The target is a tail fiber assembly protein from Aeromonas.

Target sequence: MKYLFDGFGFYPYAMRKRYEESGSWPESGVDVDEDTRNQFALSQPPSGKVLGKADDGNPAWVEPPPPSLEERKDMARGKRDAILNATSWVVERHRDELSTETTTTLTSLQFDELQSYRQQLRDWPAQPGWPDIDMPPAPDWLAELKK

Starting minibinder: MTKEEIKILIKDFEAYLKGPGQMEFYLRQLINLLPGEEAKEIEKIYNSRSKKSKKSIRKILKKFFKKLLK

All structures and binding effects described here are inferred by computation, not observed in experiments.

What happens with E5→V + Q22→K, in the binder's first helix and the loop after it? Predicted binding is reduced, and the variant cannot be placed reliably. E5 lies against target M15 and forms a salt bridge with target R18, which valine cannot do, while Q22 only grazes target A41. Either mutation could be responsible.

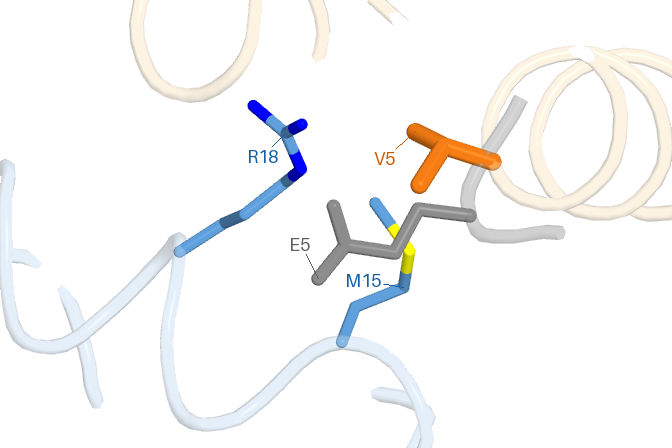
E5→V beside target M15 and R18, with the old side chain gray, the new one orange and target residues blue. The close-ups each come from a single predicted structure, whose polar contacts are dashed; a bond that most other predictions lack is treated as absent in the text.

How does E5→N + F25→Y fare? The modelled interaction gets weaker, with no dependable binding geometry. Asparagine is shorter than glutamate and uncharged, and tyrosine adds a hydroxyl where F25, in the second helix, meets target G9 and Y11. Their effects cannot be separated.

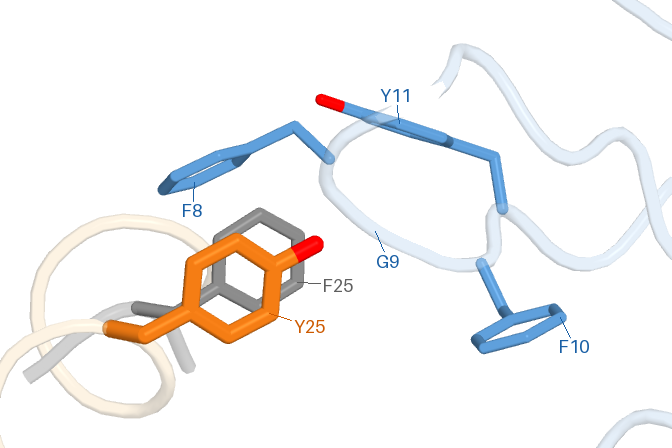
F25→Y laid onto the earlier pose, near target G9, F10 and Y11.

What about E5→Q + Q22→K? Predicted affinity is lower, and the placement is again uncertain. Glutamine preserves glutamate's length but not the charge that pairs with target R18, while lysine brings a positive charge near target A41.

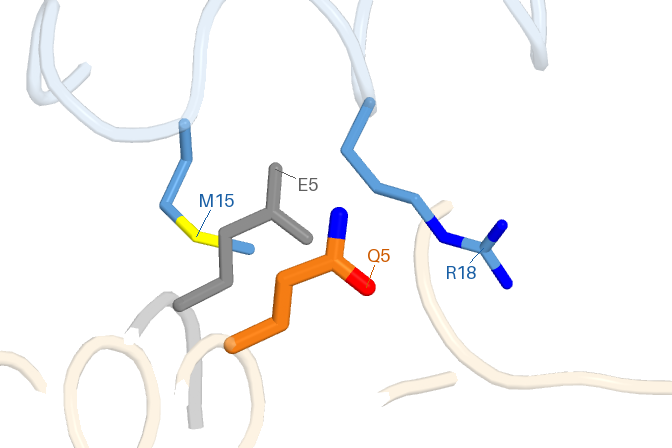
E5→Q with target M15 and R18.

And E5→Q alone? Predicted binding is essentially unchanged. Q5 still touches target M15 but loses the salt bridge. Binder L33 gains a backbone hydrogen bond to target R18, while binder Y16 loses target R37 and L42. The bridge seems dispensable here, which points to Q22→K as the liability in the previous pair.

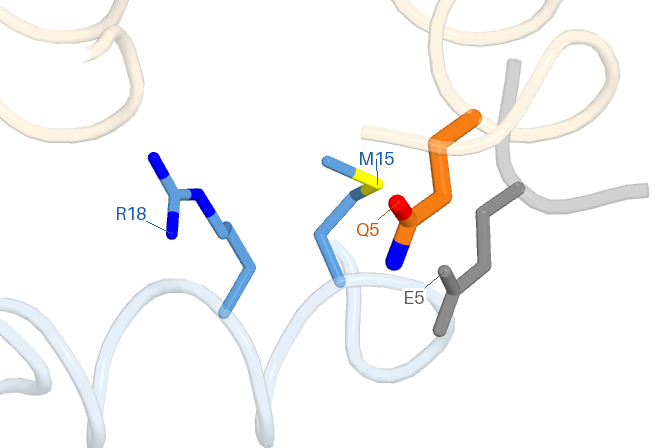
The lone E5→Q mutation beside target M15 and R18.

What does L9→F + Q29→T do, with one mutation in each of the first two helices? This variant is less likely to bind, by the model, and has no trustworthy pose. Phenylalanine may crowd target M15, which L9 touches, or threonine may be too short to replace Q29 against target Y11 and Y19.

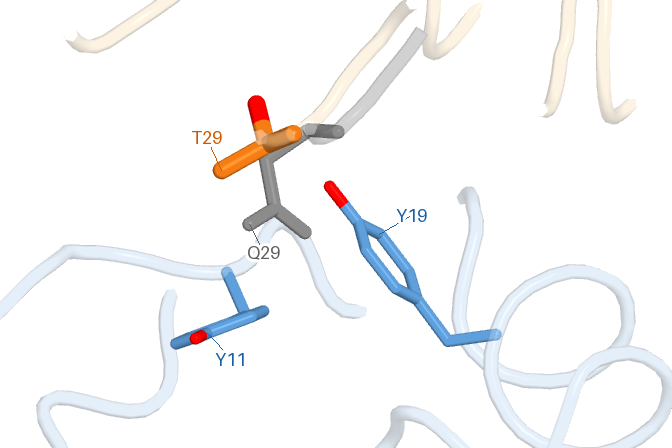
Q29→T laid onto the earlier pose, by target Y11 and Y19.

How does E5→Q + D12→L, both in the first helix, compare? Predicted affinity is far lower, and the complex is poorly defined. D12 makes a hydrogen bond to target Y3 and a salt bridge with target R37, and a leucine side chain can make neither. Since E5→Q alone is tolerated, the loss probably comes from D12→L.

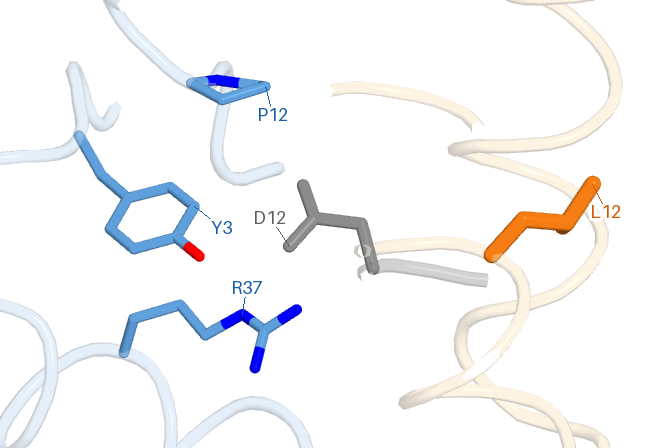
D12→L laid onto the earlier pose, near target Y3, P12 and R37.

What follows from D12→E? The modelled interaction gets much stronger, and this becomes the working design. E12 keeps the hydrogen bond to target Y3 and now also rests against target Y3 and P12. A backbone hydrogen bond to target R37 appears in place of the salt bridge. The extra methylene plausibly lets the side chain fit more snugly while still supplying a carboxylate.

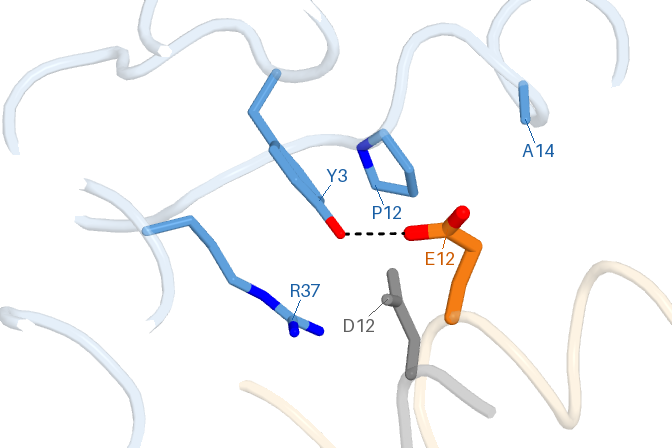
D12→E among target Y3, P12, A14 and R37.

What is the effect of G21→S + L30→I, in the loop and second helix? Predicted binding is reduced. G21 brushes target A41 and L42, whereas S21 has no lasting contact, and neither residue at position 30 engages the target consistently. Binder F25 loses its contact with target F10, perhaps through a small shift, but the cause is unclear.

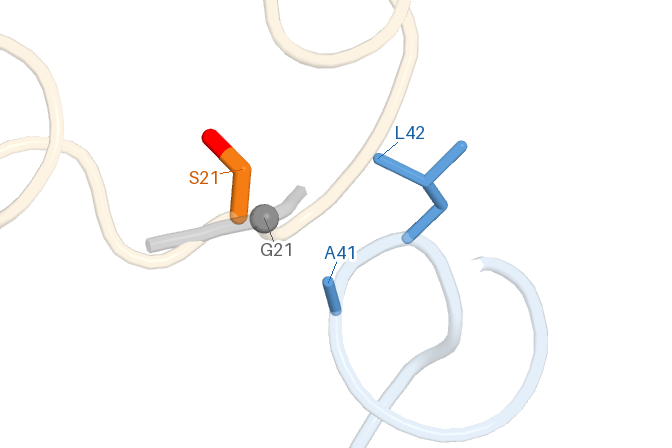
G21→S near target A41 and L42.

How about E12→D + P20→Y, the latter in the loop? Predicted affinity is lower. D12 forms a salt bridge with target R37 but gives up target Y3 and P12. Y20 retains proline's contacts with target S43 and Q44 while trading L42 for P45. Binder E5 gains target M15, but binder Y16 loses target A41 and L42, and F25 loses target F10. Undoing the favorable D12→E probably contributes, so tyrosine's own effect is unknown.

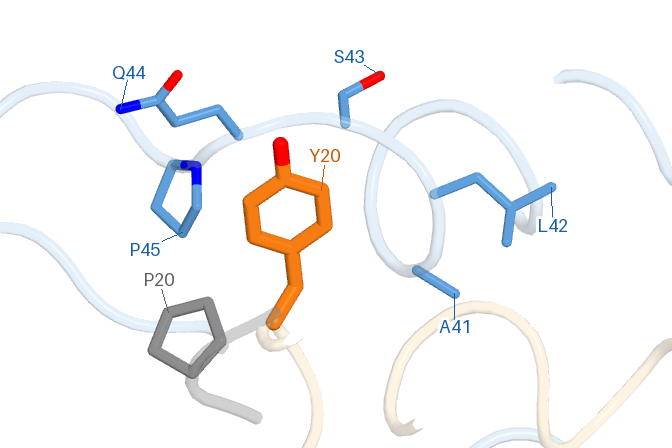
P20→Y beside target L42, S43, Q44 and P45, with the old binder laid onto the new pose.

What comes of A15→I + Q22→L, in the first helix and loop? Predicted binding is improved, and both mutations join the working design. A15 touches only target L42, while I15 also reaches target R37. Q22, by now hydrogen-bonded to the backbone of target F8 and A41, gives way to a leucine nestled against target F10, A41 and L51. Binder E5 gains target M15, and Y16 loses target L42. Better nonpolar coverage is a likely explanation, though neither mutation can claim it alone.

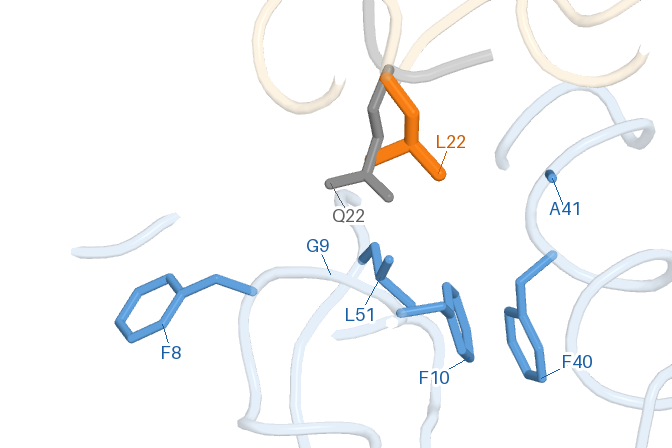
Q22→L among target F8, F10, A41 and L51.

What happens with F13→A + L33→I, in the first and second helices? The variant is more likely to bind, by the model, and becomes the working design. Position 13 makes no persistent target contact before or after, and I33 meets target R18 and Y19 just as leucine does. Binder I8 gains target M1, and binder Y16 gains target R37. The helices may settle differently, but the contacts do not show which mutation helps.

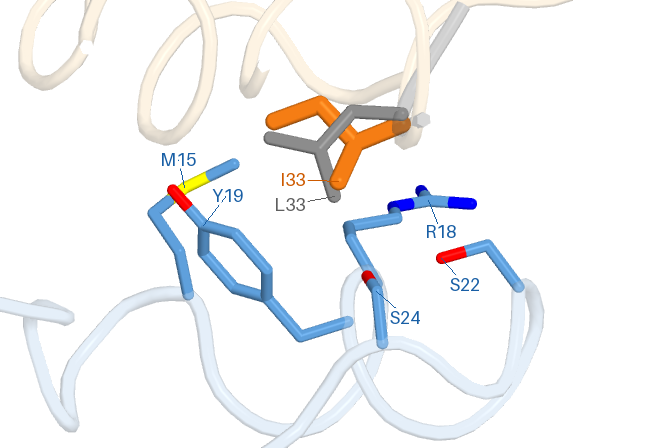
L33→I beside target M15, R18 and Y19.

What does G21→S do by itself? Predicted affinity stays about the same, so the working design keeps glycine. G21 has no regular target contact at this stage, and serine adds one with target P45, apparently too minor to matter.

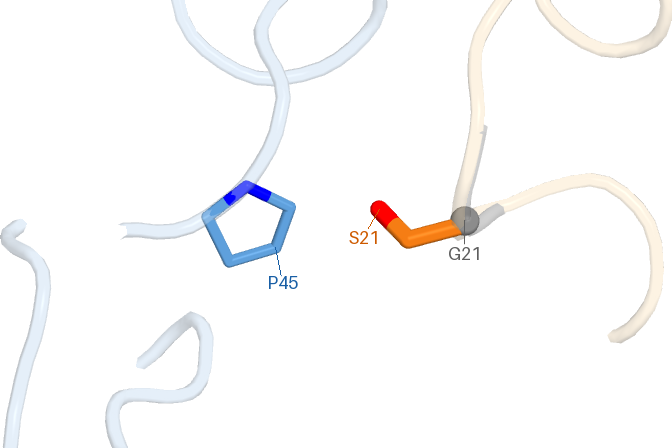
G21→S next to target P45.

How does N32→T + I33→Q, in the second helix, fare? The modelled interaction gets weaker. N32 has a backbone hydrogen bond to target S22 and lies against target S24, but threonine only skims both. Q33 keeps target R18 and Y19 and adds hydrogen bonds to both serines. Binder I8 trades target M1 for A14, and binder M1 loses target M15. New hydrogen bonds do not guarantee a gain, perhaps because polar groups must shed water to form them.

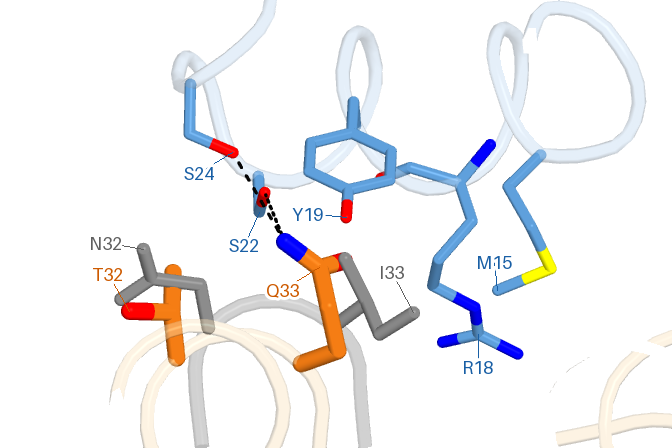
N32→T + I33→Q near target R18, Y19, S22 and S24.

What does G21→S + L30→I do on the current working design? Predicted binding is essentially unchanged, and the pair is not kept. S21 meets target P45, and I30 lightly touches target Y19. Binder Q29 gains a hydrogen bond to the backbone of target F10, while binder F25 loses that residue. The same pair was unfavorable earlier, so its effect seems to depend on the surrounding sequence.

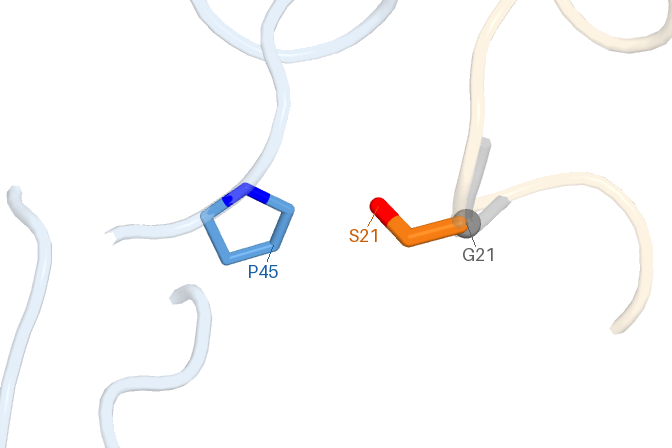
G21→S, from the variant with L30→I, beside target P45.

And G21→S + S56→N, the latter in the fourth helix? The modelled interaction is about as strong as before, and the working design stands. S21 just brushes target P45, and position 56 stays out of regular contact with either side chain.

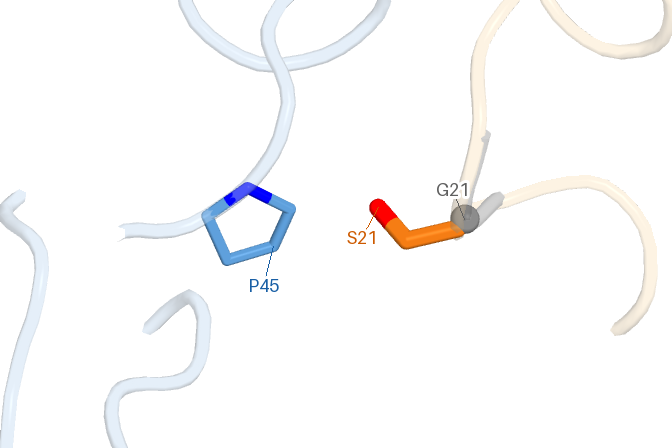
G21→S, from the variant with S56→N, near target P45.

What is the result of E5→R + L22→I? Predicted affinity drops sharply, and no reliable pose emerges. Arginine replaces the partner of target R18 with a like charge that may repel it. Isoleucine branches closer to the backbone than leucine and may fit poorly against target F10, A41 and L51. Either or both could explain the drop.

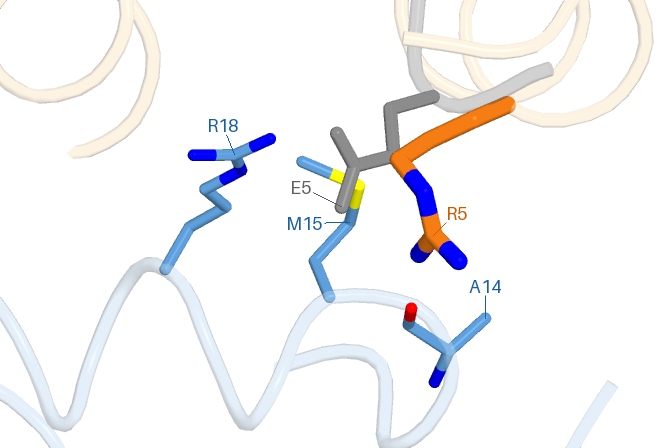
E5→R laid onto the earlier pose, by target A14, M15 and R18.

What about I60→R, in the fourth helix? Predicted binding is about the same, and the mutation is not adopted. Neither side chain has a lasting contact with the target, which probably explains why so large a chemical change matters so little.

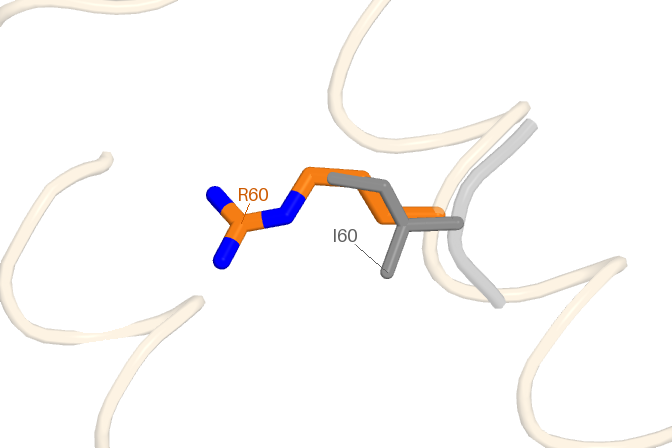
I60→R, with no target residue close enough to be drawn.

The best design overall carries D12→E + F13→A + A15→I + Q22→L + L33→I. Its predicted binding is far stronger than the starting design's, and its interface is modelled with confidence.

Final sequence: MTKEEIKILIKEAEIYLKGPGLMEFYLRQLINILPGEEAKEIEKIYNSRSKKSKKSIRKILKKFFKKLLK

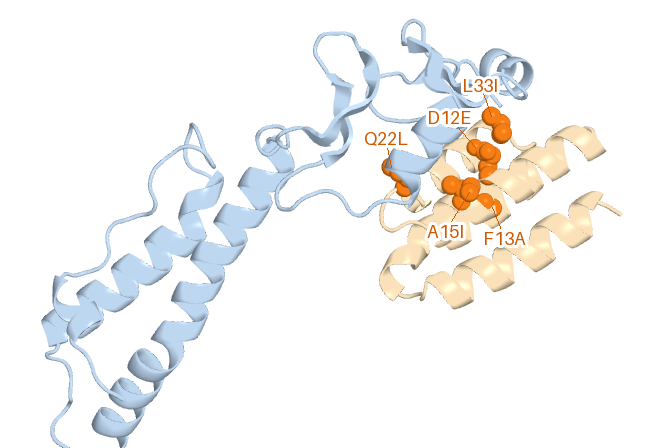
The final complex, with the target pale blue, the binder pale orange and the side chains that differ from the start as orange spheres.

The predictions favor an interface built from the binder's first two helices and the loop between them. The clearest preference is for glutamate at position 12, which in the final model forms a hydrogen bond with target Y3 and a salt bridge with target R37. They also favor nonpolar side chains at 15, against target R37 and L42, and at 22, against target F10, A41 and L51. Isoleucine and leucine serve there, although they are supported only as a pair, as are A13 and I33.

Around these, binder M1, E5, I8 and L9 cover target M15, with E5 also pairing with target R18, though glutamine is tolerated there in the starting design. Binder Y16 and P20 lie along target R37 and A41 to Q44. Aromatic F25 covers target G9 to Y11, the long Q29 spans target Y11 and Y19, N32 meets target S22 and S24, and nonpolar I33 rests on target R18 and Y19.

The predictions argue against leucine or the shorter aspartate at binder position 12, and against lysine at 22. Arginine at 5 with isoleucine at 22 is strongly disfavored, and the other unfavorable pairs warrant caution without convicting either member. The mutations tried at 21, 56 and 60 offer no predicted gain.